# Side-chain swaps in a minibinder against CdiI

Target, CdiI from Gammaproteobacteria: MSSQPTLEEWNFQVLMLIQALVGAISANFRMIALLWDGDEWVLRFYLEESNEEDVEEIEDVVCQYTAYQGSSLRCRSELIVGRERLPGLSEVGRVVYRRRESFDI

Starting minibinder: HNRRIIRASADIEAIFRALDEILDYVDGFSDSEIEFVRQYIKIAKLMIERAQENGLEPELFLVAGDKTFTITLDKDGLTITID

Modelled complex:
């Protein structure tokens, strides 16, 4: 029953997300991606550690993102906390932000 | 390699002029996709500038047409890599 979003819909959602991210990113943010799960948009935040300030900032980002678009938007946020290897650019929807990562050898 | 690189100052007008020159040589962009890329880069520049004030080295990514744009901002200006 769910359909794939069009490229135009993906691009519009990317624009709305990056607008909401202006001034919101801390050093704790490892990567941010936009996904479609077959039913709704997913704003996924990869954090190094969990802290209240970043959780509150994410809630503000989601609020701004939804405010741009009105009541018909279906979305949720997801937090992935840890230092595990991040997915590659093609492994998770649309990556919109990534910080530079150090890798111990 | 088909990689294309834009280096421009933080001046939005210079960024748009560099974009116009490069986009004439990259097939597959409609007028609406060009406008989407311009809007994205304007916002991405602001986002990168704010992140860099906090000492971060961010990379931003955009897909338009069949190309991936990687966008960074450093002390010398905006770098856009098109793959």
């Amino acid at each position: 029953m769910s359909s794939q979003p069009t490229l135009e819909e993906w691009n519009f959602q990317v624009l709305m997300l990056i607008q909401a991210l202006v001034g919101a990113i801390s050093a704790n943010f490892r990567m941010i991606a936009l996904l479609w799960d077959g039913d709704e948009w997913v704003l996924r935040f990869y954090l190094e550690e969990s802290n209240e300030e970043d959780v509150e900032e994410i809630e503000d980002v989601v609020c701004q993102y939804t405010a741009y678009q009105g009541s018909s938007l279906r979305c949720r946020s997801e937090l992935i906390v840890g230092r595990e290897r991040l997915p590659g650019l093609s492994e998770v929807g649309r990556v919109v932000y990534r910080r530079r990562e150090s890798f111990d050898i | 390699h088909n990689r294309r690189i834009i280096r421009a100052s933080a001046d939005i007008e210079a960024i748009f002029r560099a974009l116009d020159e490069i986009l004439d040589y990259v097939d597959g962009f409609s007028d609406s996709e060009i406008e989407f890329v311009r809007q994205y880069i304007k916002i991405a520049k602001l986002m990168i500038e704010r992140a860099q004030e906090n000492g971060l080295e961010p990379e931003l990514f955009l897909v338009a047409g069949d190309k991936t744009f990687t966008i960074t901002l450093d002390k010398d200006g905006l770098t856009i890599t098109i793959d």

All structures and effects on binding described here are computed predictions, not measurements.

Round 1. Predicted binding improves after Y40F, in the binder's second helix. Like tyrosine, phenylalanine rests against target Val14, Leu15 and Ile18, a nonpolar helical patch that probably suits a ring without a hydroxyl. Elsewhere, binder Phe36 gains target Val14, binder Phe61 forms a backbone hydrogen bond with target Val96, and binder Arg50 leaves target Gly23. This design becomes the parent sequence, the best so far and the basis for further swaps.

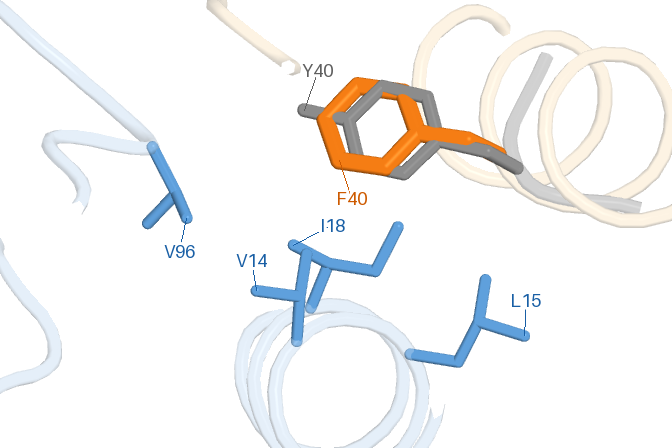
Y40F with target Val14, Leu15, Ile18 and Val96; the old side chain is gray, the new one orange and the target's residues blue. These views use one predicted model apiece and draw its polar contacts as dashes; the text counts only contacts that most of the models share.

Round 2. Incorporating F36M, one helical turn earlier, is expected to reduce affinity. Methionine keeps target Asn11 and Leu15 but loses Val14, and binder Gln39, Phe40 and Met47 also shed contacts with that target helix. A new hydrogen bond from the backbone of binder Val63 to target Asn11 apparently cannot compensate, so Phe36 stays.

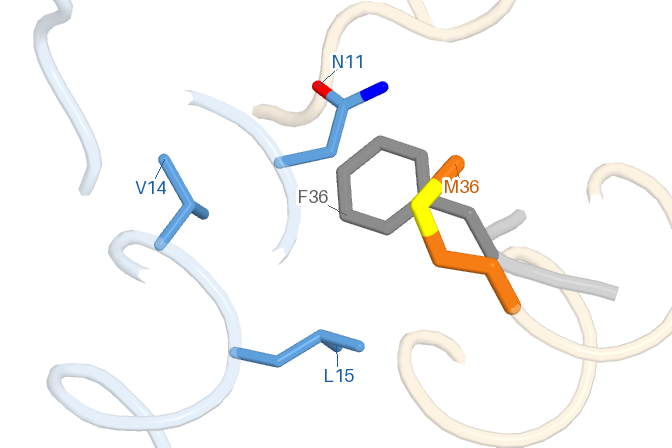
F36M beside target Asn11, Val14 and Leu15.

Round 3. F61M, in the binder's second strand, sends predicted binding sharply downward. Phenylalanine lies against target Leu89, Val95 and Arg98, whereas methionine keeps only Leu89. The backbone hydrogen bond to target Val96 disappears, as does the salt bridge from binder Glu59 to target Arg98. The ring may help seat the whole strand.

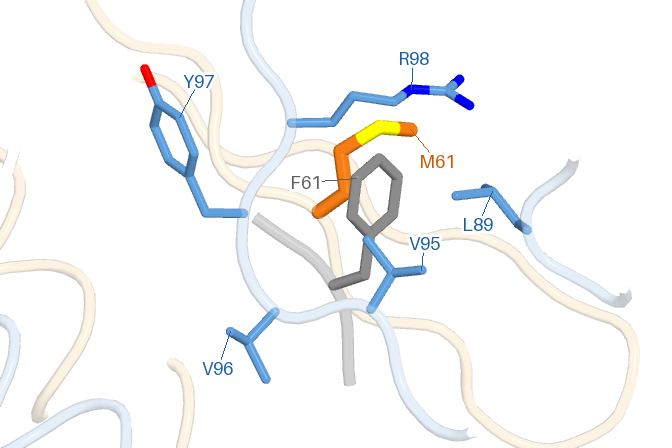
F61M with target Leu89 and Val95 through Arg98.

Round 4. With I43M in the second helix, modelled binding is weaker than for the parent sequence. Both side chains meet target Ile18 and Gln19, while binder Arg50 regains target Gly23 and binder Glu57 loses target Arg100. These shifts offer no clear explanation, though flexible methionine may cost more to hold still than branched isoleucine.

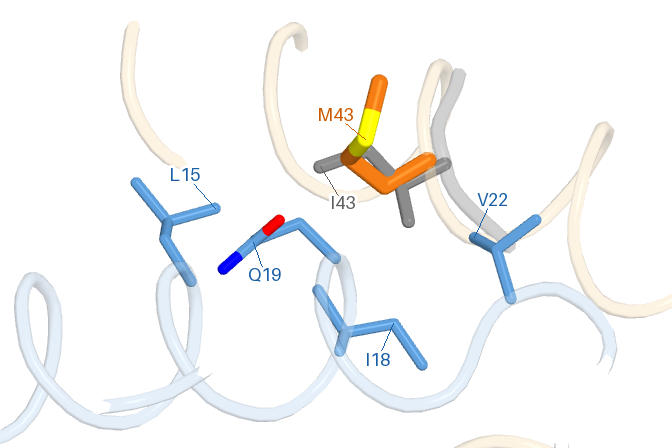
I43M among target Leu15, Ile18, Gln19 and Val22.

Round 5. Computed binding deteriorates greatly after L56E, in a binder loop. Leucine covers target loop residues Ile25, Ser26 and Ala27, but glutamate only grazes Ala27. Those residues offer no opposite charge, so the carboxylate probably prefers water to the target's surface.

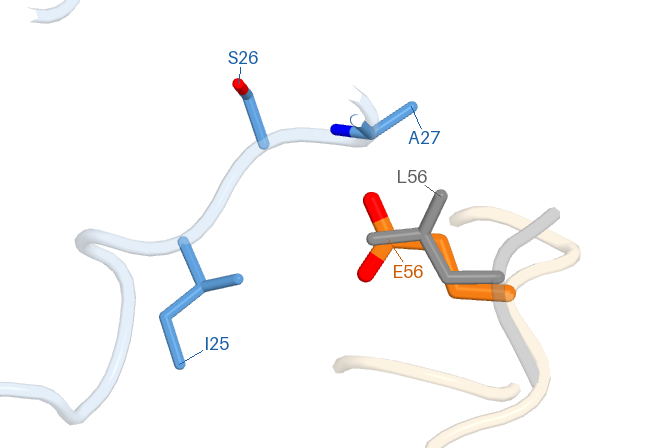
L56E beside target Ile25, Ser26 and Ala27.

Round 6. Putting M47G into the second helix is predicted to cut affinity severely. Methionine spans target Ile18, Leu21, Val22 and Ile25, while glycine scarcely reaches Val22. Removing the side chain likely leaves a hydrophobic hollow unfilled, and glycine may also loosen the helix.

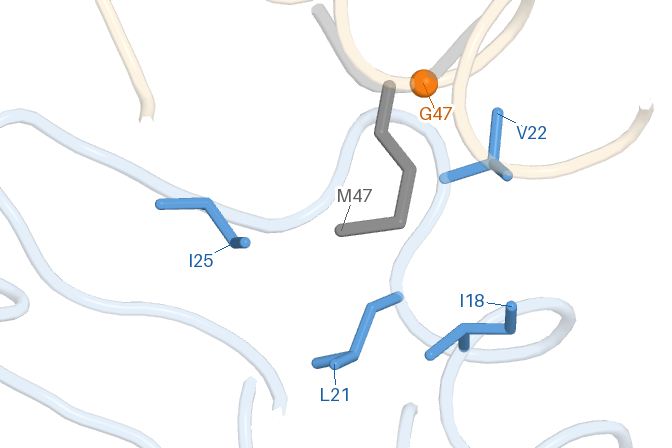
M47G with target Ile18, Leu21, Val22 and Ile25.

Round 7. E59Q, in the second strand, moves predicted binding neither clearly up nor down. Neutral glutamine gives up the salt bridge with target Arg98 but preserves the hydrogen bond between their backbones. The charge pair therefore seems to add little, as is common where water competes for charges. The parent sequence keeps Glu59.

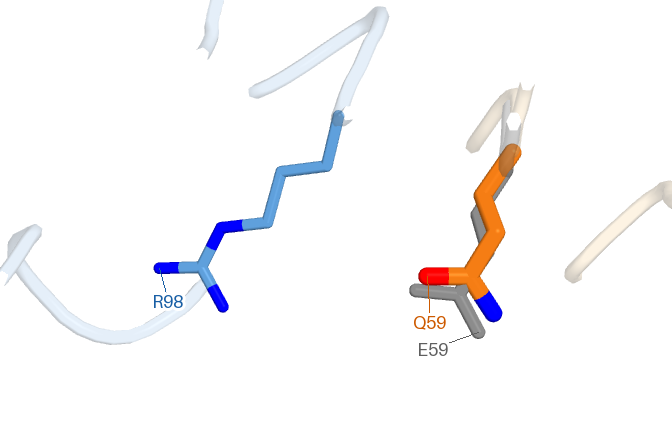
E59Q next to target Arg98.

Round 8. With F40I in place, computed binding is far weaker than for the parent sequence. Phenylalanine contacts target Val14, Leu15 and Ile18, but the isoleucine variant cannot be placed reliably on the target, so its contacts are unknown. A shorter, branched side chain may be unable to fill the ring's space.

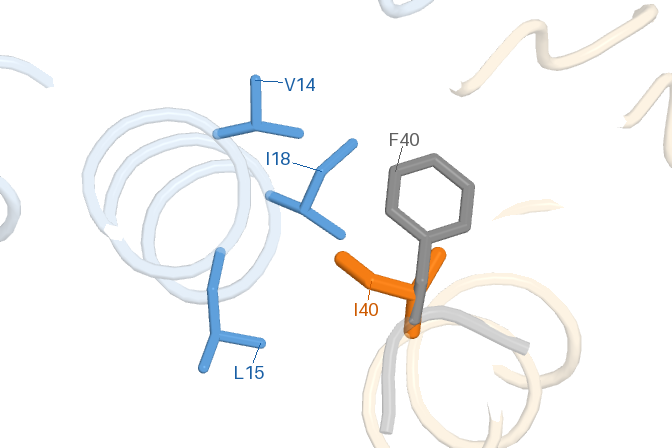
F40I with target Val14, Leu15 and Ile18.

Round 9. Modelled binding remains comparable after V63E, in the second strand. Valine leans on target Arg94, whereas glutamate only brushes target Leu89 and Arg94. No salt bridge appears, a reminder that nearby opposite charges need not pair. The swap is not carried forward.

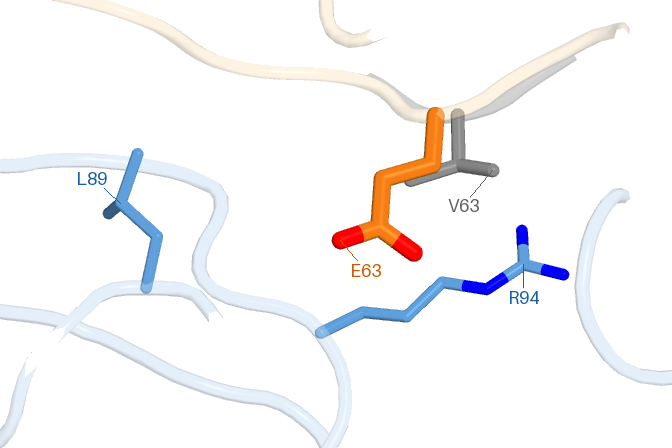
V63E near target Leu89 and Arg94.

Round 10. Incorporating M47L is expected to boost affinity. Leucine retains target Ile18, Leu21 and Val22 and lets go of Ile25, so added contacts do not explain the gain. Taken with the glycine result, this suggests a site that needs hydrophobic bulk, which leucine supplies with less flexibility than methionine. Leu47 joins the parent sequence.

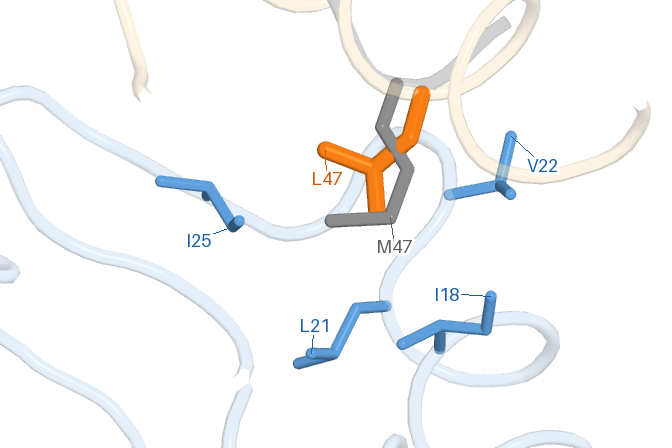
M47L among target Ile18, Leu21, Val22 and Ile25.

Round 11. For F36L, the predicted direction of binding is downward. Leucine holds target Asn11 and Leu15, but both it and binder Phe40 lose target Val14, while the backbone of binder Val63 gains a hydrogen bond to target Asn11. Methionine behaves similarly, suggesting that a ring at position 36 helps both helix residues reach the target's valine.

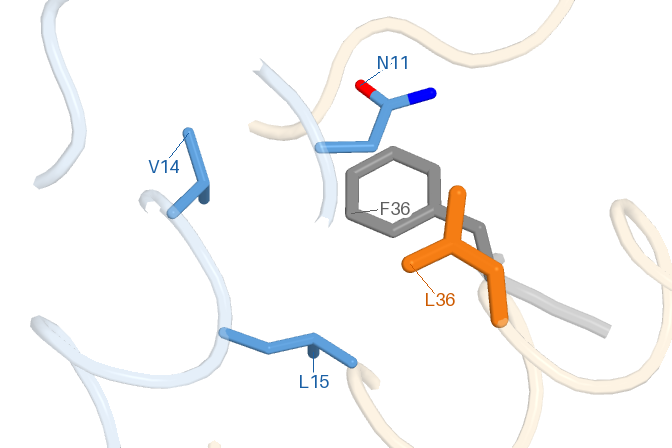
F36L beside target Asn11, Val14 and Leu15.

Round 12. With A44S in the second helix, predicted binding is weaker than for the parent sequence. Alanine and serine each make only glancing contact with target Ile18, leaving the result unexplained. Serine's lower helix propensity, or a hydroxyl in nonpolar surroundings, could be responsible.

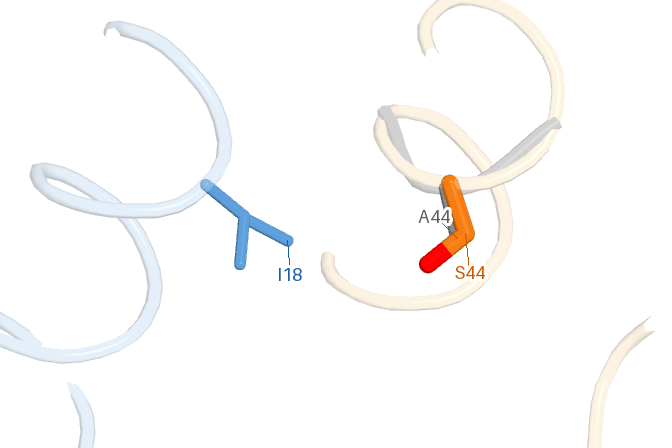
A44S near target Ile18.

Round 13. Computed binding deteriorates after F61L. Leucine preserves contact with target Leu89 and Val95 and the backbone hydrogen bond to Val96, but loses Tyr97 and Arg98, both of which the ring reaches in the current parent sequence. Although binder Leu47 picks up target Ile25, hydrophobic character alone seems insufficient at position 61.

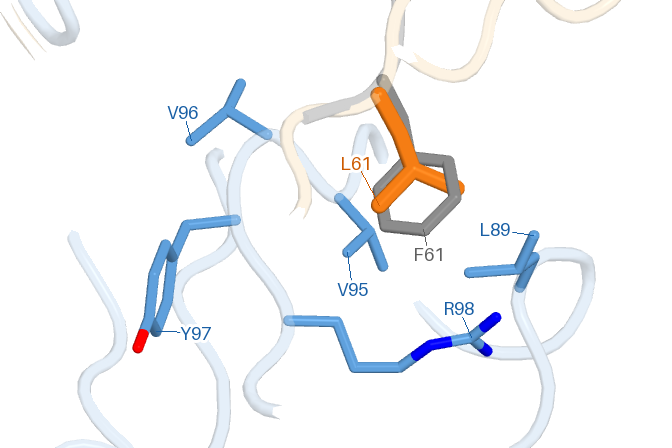
F61L with target Leu89 and Val95 through Arg98.

Round 14. Introducing F61K is predicted to reduce affinity. Lysine reaches target Leu89 and Arg98 but loses Val95, Tyr97 and the backbone bond to Val96. Binder Glu59 loses its salt bridge, and binder Leu47 trades target Ile18 for Ile25. Like methionine and leucine, lysine probably lacks the broad, flat face this site favors.

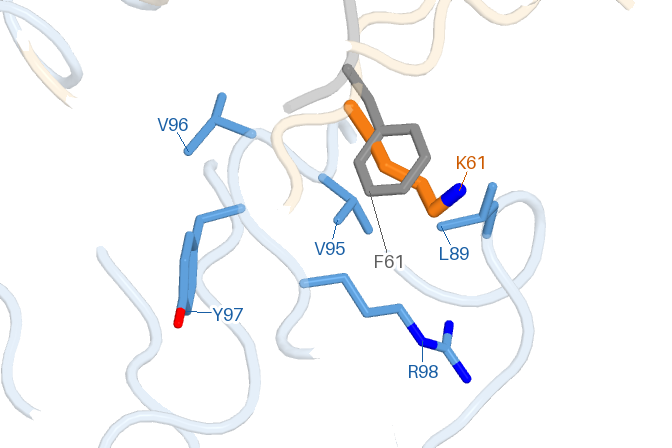
F61K with target Leu89 and Val95 through Arg98.

Round 15. P58V, at the start of the second strand, shifts modelled binding upward. Valine sits against target Tyr97 as proline does, but binder Glu57 gains a backbone hydrogen bond with target Arg100, and binder Glu59 settles against target Arg98 and Arg100. Valine suits extended strands and may let the backbones align better. That apparently outweighs binder Phe40, Leu47 and Leu56 losing target Leu15, Ile18 and Ile25, respectively. Val58 enters the parent sequence.

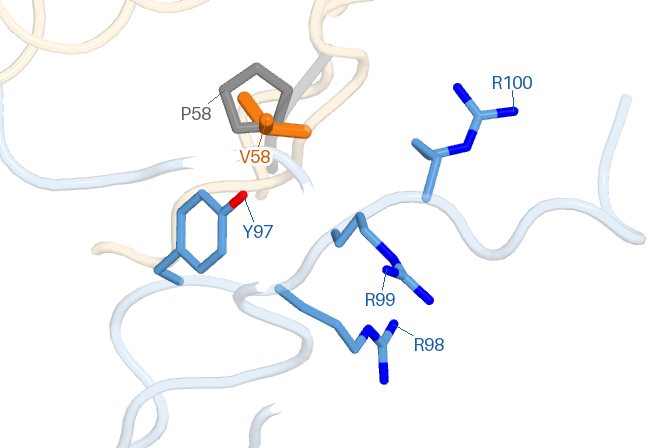
P58V alongside target Tyr97, Arg98, Arg99 and Arg100.

Round 16. With E57P in the adjoining loop, expected binding is weaker than for the parent sequence. Proline keeps both the packing and the backbone hydrogen bond with target Arg100, so the contacts do not account for the drop. A stiffer loop or the loss of negative charge near that arginine might contribute.

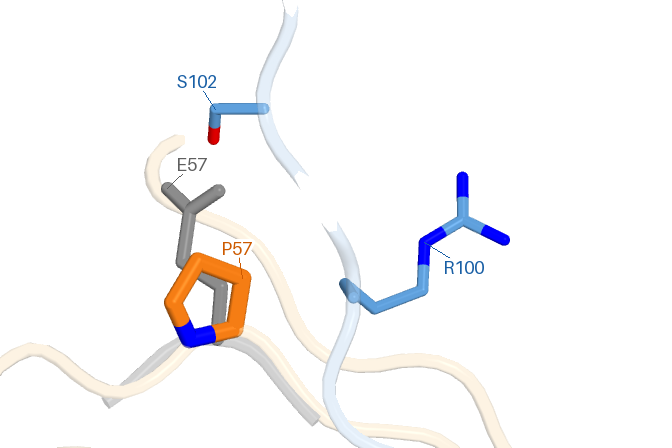
E57P with target Arg100 and Ser102.

Round 17. Predicted binding stays about the same after I34V, in the second helix. Neither side chain makes lasting contact with the target, which probably explains why trimming one carbon matters so little. The parent sequence retains Ile34.

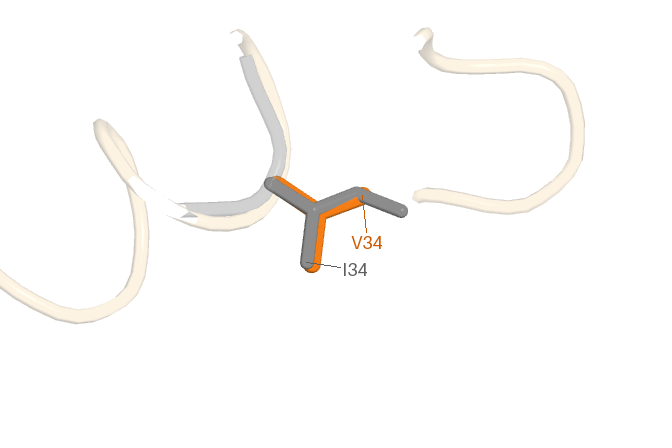
I34V, with no target residue close enough to draw.

Round 18. Incorporating V63F is expected to raise affinity. In the current parent sequence, valine only skims target Asn11 and Arg94, whereas phenylalanine rests against Arg94. An aromatic face can lie along arginine's aliphatic stem or attract its positive charge, and either could explain the gain. Phe63 is carried forward.

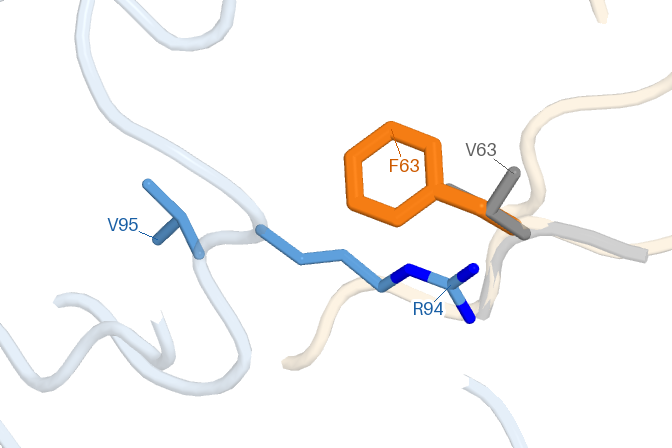
V63F beside target Arg94 and Val95.

Round 19. F40Y, which restores the starting residue, moves computed binding downward. Tyrosine keeps target Ile18 but loses Val14. This agrees with round 1 and suggests that the hydroxyl still suits this nonpolar patch poorly after the intervening swaps. Phe40 stays.

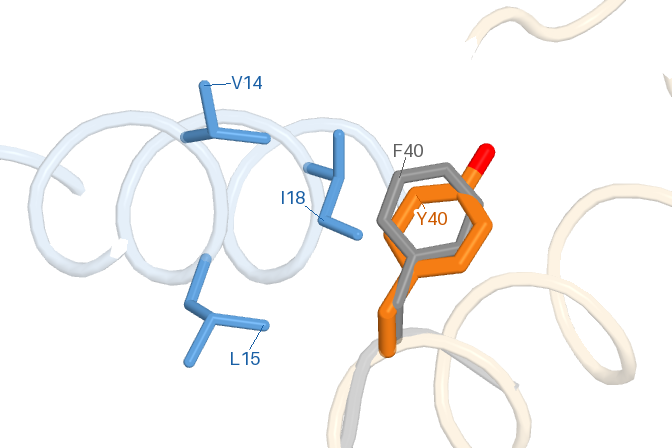
F40Y with target Val14, Leu15 and Ile18.

The best design overall comes from round 18 and carries Y40F/M47L/P58V/V63F. Its interface is modelled with confidence, and its predicted binding is far better than that of the starting minibinder.

Final sequence: HNRRIIRASADIEAIFRALDEILDYVDGFSDSEIEFVRQFIKIAKLLIERAQENGLEVELFLFAGDKTFTITLDKDGLTITID

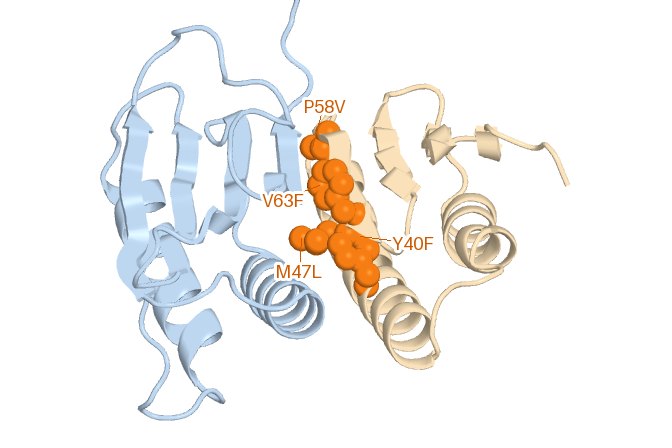
The whole final complex, with the target pale blue, the binder pale orange and side chains that differ from the start as orange spheres.

The predictions favor a binder that meets CdiI with a hydrophobic helix face and a paired strand. On the helix, they favor phenylalanine at 36 and 40, against the target patch formed by Asn11, Val14, Leu15 and Ile18. Branched aliphatic side chains continue that surface: binder Ile43 on target Ile18 and Gln19, binder Leu47 on target Leu21 and Val22, and binder Leu56 on the target loop at Ser26 and Ala27.

Along the strand and the loop leading into it, they favor backbone hydrogen bonds from binder positions 57, 59 and 61 to target Arg100, Arg98 and Val96, respectively. Valine is preferred at 58, against target Tyr97. Phenylalanine is preferred both at 61, over target Leu89, Val95 and Arg98, and at 63, against target Arg94. The charge at binder position 59 appears dispensable.

The largest predicted penalties come from isoleucine at binder position 40, glycine at 47, glutamate at 56 and methionine at 61. The predictions also argue against giving up the ring at 36 or 61, adding a hydroxyl at 40 or 44, placing methionine at 43, or having proline at 57 or 58.